# Designing a minibinder for a SWIM-type domain-containing protein

The target is a SWIM-type domain-containing protein from Nocardiaceae.

Target sequence: MANEFGVTAWGRAWLRTVERTAASGPNPSLPTARTLARNGSVEFTVVSSGTVVAEVSTKAKTSSVTISVPLWTKSEIAAVKSLLRSAGKANRSVSTGELPDSIVTELQARNTAVAVDLSECTASCDCSGRRSPCVHHLAAIYALAGRIDEEPALAVTLRSAPVKAGKKSTSTDSPEWIPVSDIDIRSFYGD

Starting binder sequence: QSISSLSLAEKMRYMKNQLRKYIKRKKKKKKDKNLEIDVENHFNFLMYLYFDDEEIEYFQRHQ

Modelled complex:
């Protein structure tokens, strides 16, 4: 079978959280969840800073899944930043969000988990009456693992507080694109 | 003697260039909400990669 998820250590950390649901016996939701993730039925509307929101489409309907993921603690984020900055000194490609797998191994040695077990996340799905985790929740995590394989930096920002805190002062009204030229260096230093 | 040794102004220029390249790569897809989310996430990632905690805190409080 083609392995389309967990091709990086970053994405595999998340893939394992789903696979663990079958650790004590078959989980009948996993084959369906994996198929939904593979065939493009999962569309993310939010993936950042402790929140994942996905729409999961079946033939009958689309279900909305919201997952709250614990952020790294101060000590954990310090370890992450240290390793990222060291890697960035050695390899400029880190700035593209392509992160070496070795960082995951080093974080594990520091007791800093990239992924969070499903029991430690809070999730809801509007599929009503289903036990957690439902097939839509599992599909969202399979798809998340794939997105992280494509952009490992997403695994970092998912566990990190946002830099642009919610109640900012006035900003542009239609930020379809973020114009980098609008960053005011003088405001940053408070001159 | 790479990015960590740059002045703030040089860091901002470098981040601007990296973000512009990221946006170009992502524009090959149709414009949608995912692009805005992806760009915001990449901006946050670059801030964590290039700036000290004090610089980030200052930026957050003055924006």
């Amino acid at each position: 079978m083609a392995n389309e998820f967990g091709v990086t250590a970053w994405g595999r950390a998340w893939l394992r959280t789903v696979e663990r649901t079958a650790a004590s016996g078959p989980n009948p939701s996993l084959p369906t969840a994996r198929t939904l993730a593979r065939n493009g039925s999962v569309e993310f509307t939010v993936v950042s800073s402790g929140t994942v929101v996905a729409e999961v489409s079946t033939k009958a309907k689309t279900s909305s899944v919201t997952i709250s993921v614990p952020l790294w603690t101060k000590s954990e984020i310090a370890a992450v930043k240290s390793l990222l900055r060291s890697a960035g000194k050695a390899n400029r490609s880190v700035s593209t969000g392509e992160l070496p797998d070795s960082i995951v191994t080093e974080l594990q040695a520091r007791n800093t988990a990239v992924a969070v077990d499903l029991s430690e996340c809070t999730a809801s799905c509007d599929c009503s009456g289903r036990r957690s985790p439902c097939v839509h929740h599992l599909a969202a995590i399979y798809a998340l693992a794939g997105r992280i394989d494509e952009e490992p930096a997403l695994a970092v920002t998912l566990r990190s507080a946002p830099v642009k805190a919610g109640k900012k002062s006035t900003s542009t009204d239609s930020p379809e694109w973020i114009p980098v030229s609008d960053i005011d260096i003088r405001s940053f230093y408070g001159d | 003697q790479s990015i960590s040794s740059l002045s703030l102004a040089e860091k901002m220029r470098y981040m601007k260039n990296q973000l512009r390249k990221y946006i170009k790569r992502k524009k090959k897809k149709k414009k949608d909400k995912n692009l805005e989310i992806d760009v915001e996430n990449h901006f946050n990632f670059l801030m964590y990669l290039y700036f000290d905690d004090e610089e980030i805190e200052y930026f957050q409080r003055h924006q």

Every structure and binding outcome described here is computed, not measured.

## Contacts across the binder's helices

What happens when the binder takes p.Leu46Ala and p.Glu55Arg together? Leu46, in helix 2, rests against target Ser95, while Glu55, in helix 3, has no lasting partner.

Prediction: The effect is strongly negative, and the binder cannot be placed reliably on the target. Lost packing or the reversed charge could be responsible. The starting design stays.

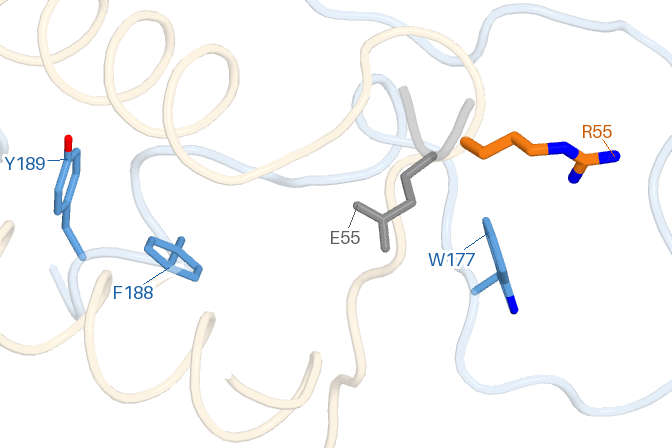
The p.Glu55Arg site with target Trp177, Phe188 and Tyr189; old side chains are gray, new ones orange and target residues blue. These views use one predicted model apiece and draw its polar contacts as dashes; the text follows the consensus of the predictions, so the two can differ.

How does p.Tyr22Trp fare in helix 1? Tyr22 lies against target Glu151 and hydrogen-bonds to it.

Prediction: Affinity is about unchanged, and the swap is dropped. The binder shifts, and tryptophan leans on target Thr96 and bonds to its backbone, apparently trading one partner for a comparable one.

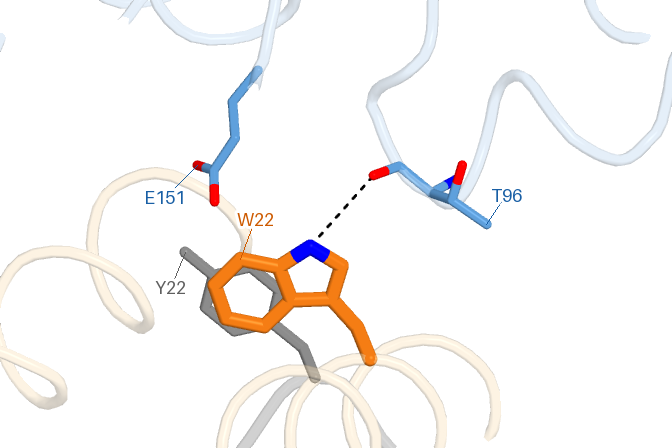
The p.Tyr22Trp swap with target Thr96 and Glu151.

What about p.Ala9Val in helix 1 with p.Glu40His in helix 2? Neither original residue touches the target consistently.

Prediction: The variant comes out level and is set aside. Val9 finds no partner, while His40 meets target Trp177. As the binder moves, its Phe59 leaves target Val163, perhaps cancelling any gain.

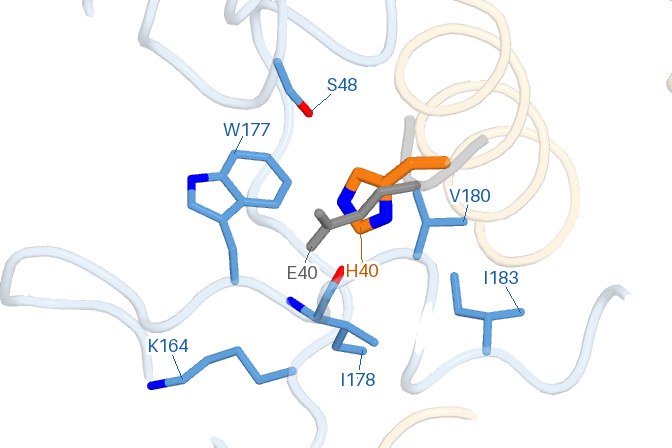
The p.Glu40His swap near target Lys164, Trp177 and Val180.

Do p.Glu36Asp in helix 2 and p.Gln63His at the C-terminus matter? Both start without a regular target contact.

Prediction: The computed effect is neutral, so neither is kept. Asp36 forms a salt bridge with target Arg186, His63 grazes the target, and repositioning brings helix 1 against target Phe188 and Tyr189. These contacts do not explain the unchanged result.

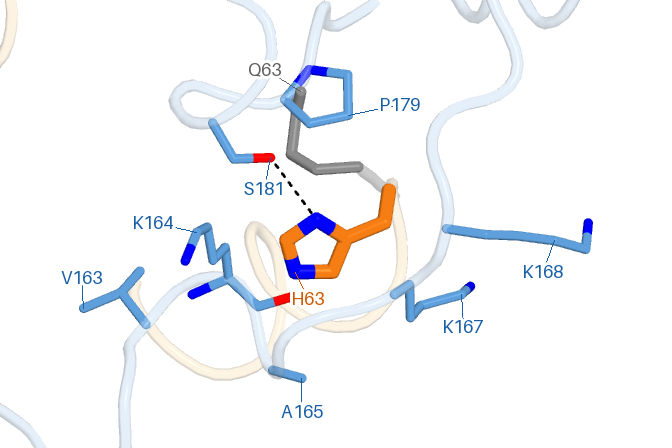
The p.Gln63His swap near target Ala165, Pro179 and Ser181.

And p.Ile23Met, at a helix 1 position with no stable hold on the target?

Prediction: It is expected to bind about equally well, and the starting design remains. Methionine finds no partner either, which may explain the indifference, although binder Gln63 now reaches target Ala165.

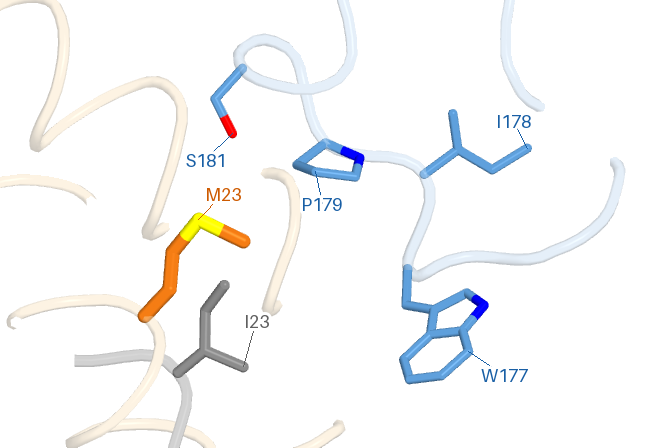
The p.Ile23Met swap near target Trp177, Ile178 and Pro179.

## The two ends of the binder

What follows from p.Gln60Glu and p.Gln63Asn? Gln60, in helix 3, touches target Val163 and hydrogen-bonds to the backbone there and at target Pro162. Gln63 is unengaged.

Prediction: Affinity increases, making this variant the best design so far. Both new residues hydrogen-bond to the backbone of target Lys164. Exposed loop backbone suits polar side chains, so the pair may secure the binder's tail, though their contributions cannot be separated.

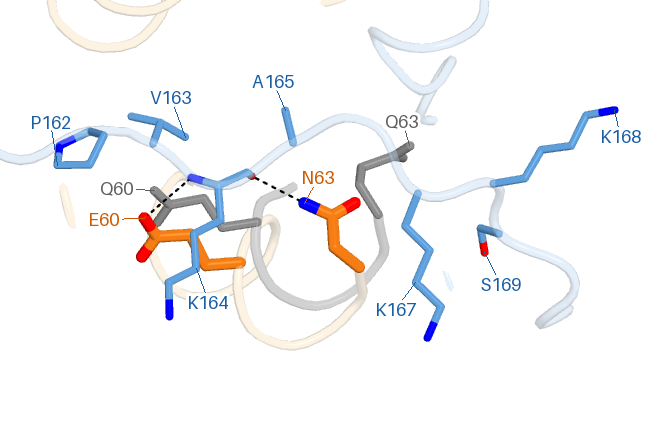
The p.Gln60Glu and p.Gln63Asn swaps beside target Pro162, Val163 and Lys164.

What does p.Leu8Tyr do in helix 1, where leucine only brushes target Trp177?

Prediction: The effect is positive, and Tyr8 joins the best design so far. It has no persistent target contact, so any explanation is probably indirect. Binder Tyr50 takes over from Gln18 in hydrogen-bonding to target Ser95, and binder Tyr48 gains packing against target Ala161.

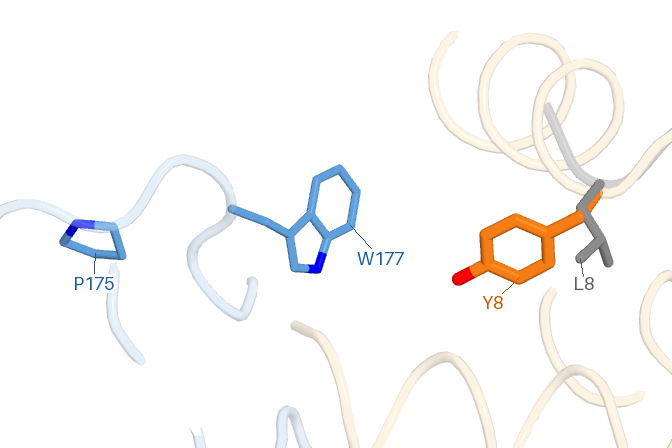
The p.Leu8Tyr swap near target Pro175 and Trp177.

How does p.Glu60Asn compare? In the current model, Glu60 only skims the target loop from Pro162 to Gly166.

Prediction: The variant comes out behind, so Glu60 stays. Asparagine bonds to the backbone of target Lys164, but the binder shifts, losing the packing of its Asn41 on target Thr157 and its Tyr48 on target Ala161. Glutamate's length or negative charge may suit this lysine-bearing loop better.

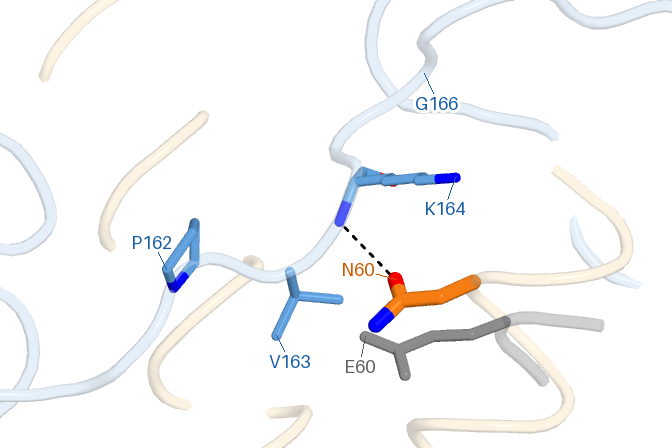
The p.Glu60Asn swap with target Pro162, Val163, Lys164 and Gly166.

## Helix 2 and its surroundings

What if p.Tyr8Phe accompanies p.Asn44Ser? Tyr8 has no fixed partner, while Asn44, in helix 2, hydrogen-bonds to the backbone of target Val163.

Prediction: The pair is computed to be unfavorable and is discarded. Phe8 remains unengaged and Ser44 preserves the bond. However, binder Ile37 leaves target Thr45, and binder Asn41 loses its bond to target Thr157. Helix 2 may sit less well, through either swap.

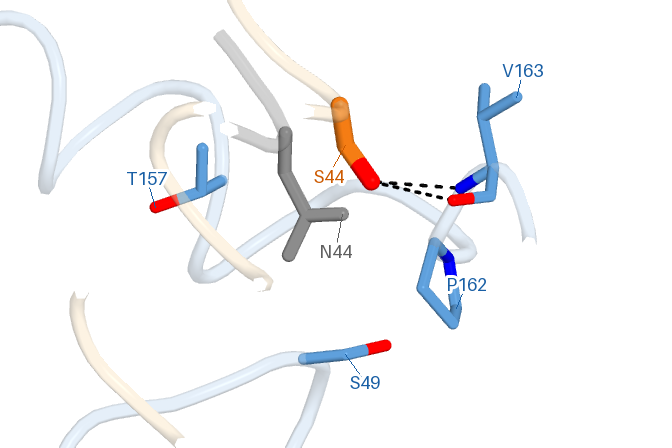
The p.Asn44Ser swap with target Thr157, Pro162 and Val163.

Where do p.Asp32Glu and p.Tyr48Leu lead? Asp32, in a loop, forms a salt bridge with target Arg186. Tyr48, in helix 2, lies against target Lys81, Ser160, Ala161 and Val163, and hydrogen-bonds to target Arg85 and Ala161.

Prediction: Affinity hardly moves, and the pair is not adopted. Glu32 loses the bridge. Leu48 settles against target Ile77 and Lys81, keeping its backbone bond to Arg85. New nonpolar packing may balance the lost contacts.

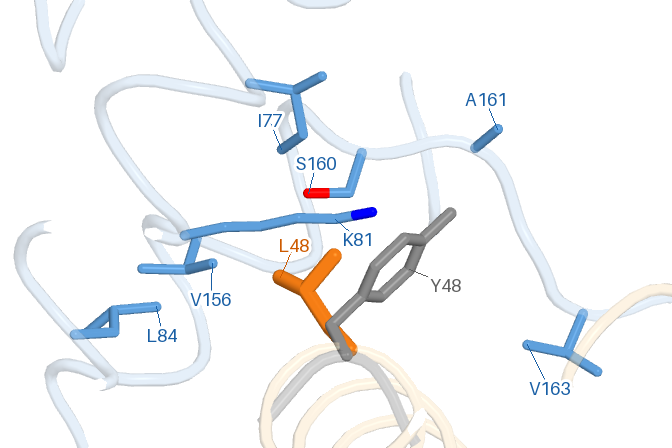
The p.Tyr48Leu swap with target Ile77, Lys81, Ala161 and Val163.

What comes of p.Phe43Val with p.Asn44Gly in helix 2? Phe43 contacts target Val163 and Val180, and Asn44 bonds to that Val163's backbone.

Prediction: This variant is expected to bind worse, so both original residues stay. Val43 loses contact, Gly44 merely grazes target Val163, and the binder moves. The missing ring, the missing bond and glycine's tendency to loosen helices are all plausible causes.

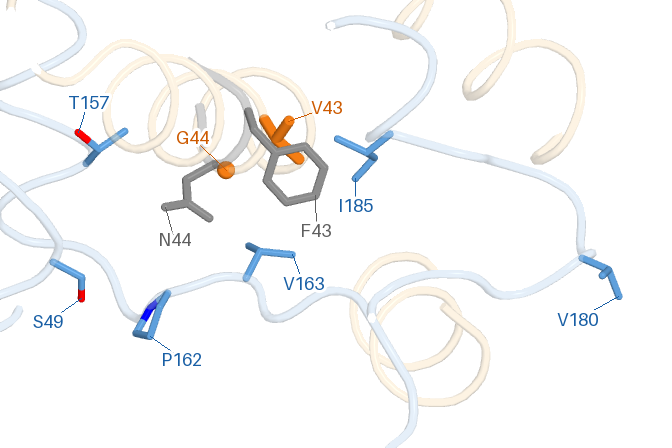
The p.Phe43Val and p.Asn44Gly swaps with target Val163, Val180 and Ile185.

What if p.Tyr48Leu is paired with p.Ser4Phe? Ser4, in the N-terminal loop, has no steady partner, while Tyr48 still spans target Lys81 and the Ser160 to Val163 stretch.

Prediction: The effect is favorable, and both swaps enter the best design so far. Phe4 lies across target Arg85, Gly88 and Lys89, while Leu48 again meets target Ile77 and Lys81. Glycine leaves room for a ring, and arginine and lysine offer nonpolar stems. The earlier neutral Leu48 variant hints that Phe4 matters, but neither swap is tested alone.

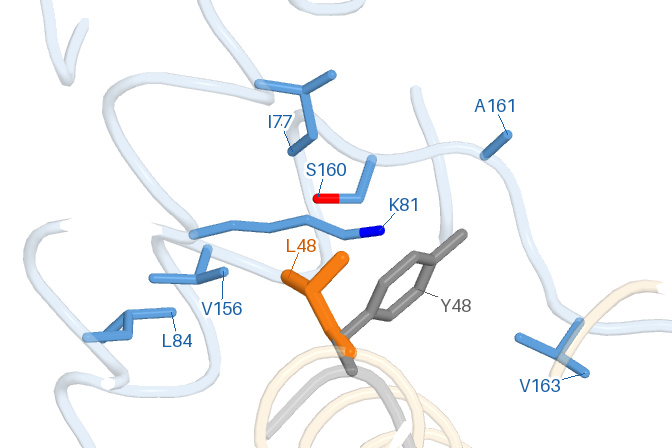
The p.Tyr48Leu swap among target Ile77, Lys81, Leu84 and Val156.

## Around the edges of the interface

How does p.Lys16Leu play out in helix 1, where lysine now lies against target Trp177?

Prediction: Affinity stays similar, and Lys16 is retained. Leucine meets target Ile183 as the binder shifts. Binder Ile37 gains packing while binder Leu19 and Ile23 lose theirs, suggesting an even exchange.

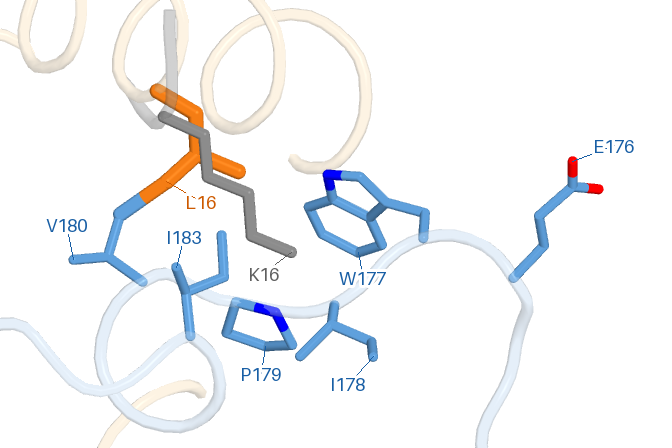
The p.Lys16Leu swap with target Trp177, Val180 and Ile183.

What about p.Lys26Asn with p.His42Ser? Lys26, in helix 1, makes a salt bridge with target Glu151. His42, in helix 2, touches target Thr96 and bonds to the backbone of target Ser95.

Prediction: The variant finishes level and is not carried forward. Both shorter residues lose contact. A new bond from binder Tyr14 to target Ser95 may compensate, or the original contacts may contribute little.

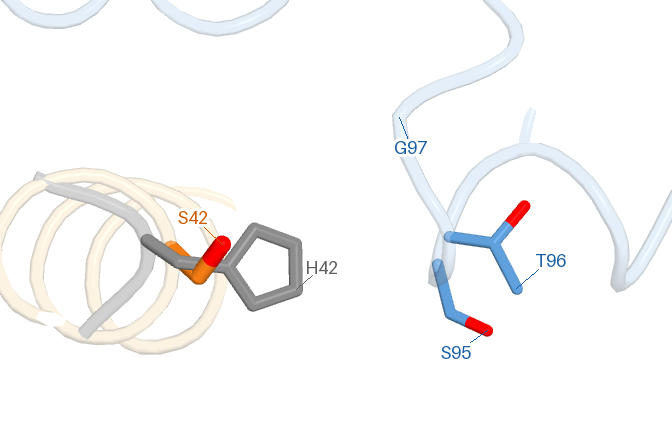
The p.His42Ser swap with target Ser95, Thr96 and Gly97.

What changes with p.Lys29Tyr and p.Ile37Gln? Lys29, in helix 1, has no regular partner, and Ile37, in helix 2, lightly touches target Thr45 and Val47.

Prediction: There is no clear effect, so neither is kept. Tyr29 stays unengaged. Gln37 bonds to the backbone of target Thr45 and Val47, as an amide can along a strand edge, but binder Asn41 loses its bond to target Thr157, possibly offsetting this.

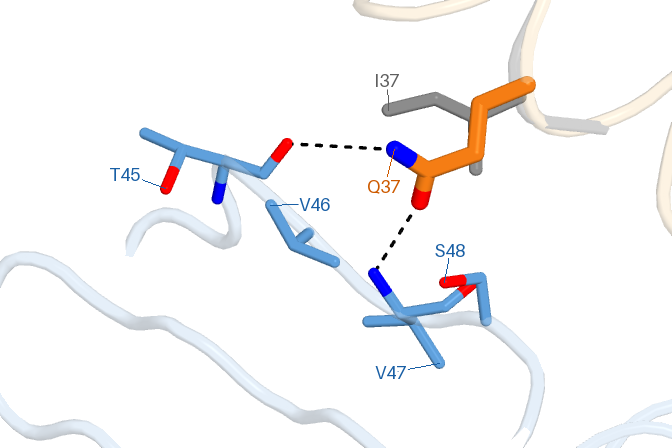
The p.Ile37Gln swap beside target Thr45, Val46 and Val47.

How do p.Asp52Ser and p.Asn63His fare? Asp52, in a loop, grazes target Arg85. Asn63 now rests on target Glu176 and Trp177, bonding to the latter's backbone.

Prediction: The pair is computed to be neutral and is left out. Ser52 keeps the glancing contact, while His63 forms a backbone-to-backbone bond with target Gly166. The tail seems to have alternative resting places.

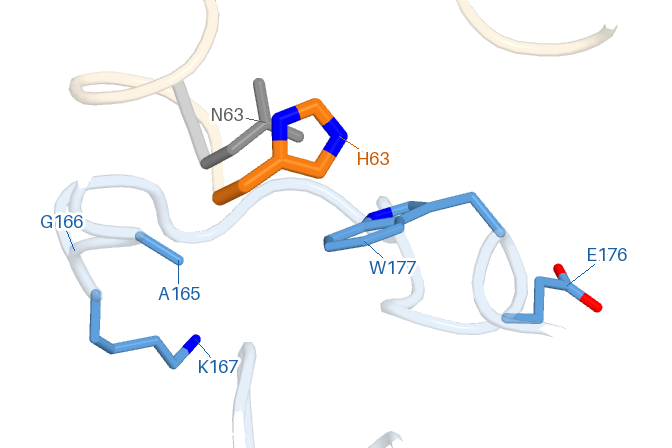
The p.Asn63His swap with target Gly166, Glu176 and Trp177.

## What this target wants from a binder

The best design overall carries p.Ser4Phe, p.Leu8Tyr, p.Tyr48Leu, p.Gln60Glu and p.Gln63Asn. It is predicted to bind far better than the start, with a confidently modelled interface.

Final binder sequence: QSIFSLSYAEKMRYMKNQLRKYIKRKKKKKKDKNLEIDVENHFNFLMLLYFDDEEIEYFERHN

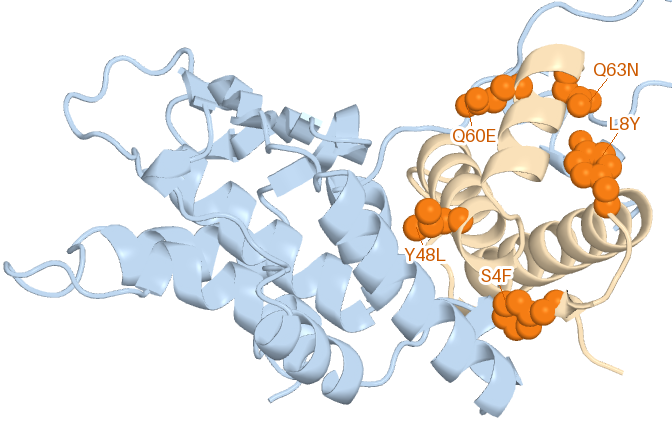
The final complex, with the target pale blue, the binder pale orange and side chains that differ from the start as orange spheres.

The predictions favor a nonpolar face on binder helix 2. Phe45, never varied, sits among target Leu84, Val94, Leu99 and Ala153, with binder Leu46, Leu48 and Leu49 packing nearby. Binder Phe43, Met47, Ile56 and Phe59 gather around target Val163, while helix 1 leans on target Trp177.

They also favor polar side chains facing exposed target backbone: asparagine at binder positions 41 and 44, and glutamate at 60, with a polar residue at 63. Binder Asp38 and Asp53, both untested, complement target Arg147 and Lys81. Near the binder's N-terminus, the favored choices are tyrosine at 8, for unclear reasons, and phenylalanine at 4, alongside Leu48.

The models argue against asparagine at binder position 60, against shrinking 43 and 44 together, against combining Phe8 with Ser44, and most strongly against combining Ala46 with Arg55. Extra contacts around the edges often leave predicted affinity unchanged, so a new contact is best weighed against those it displaces.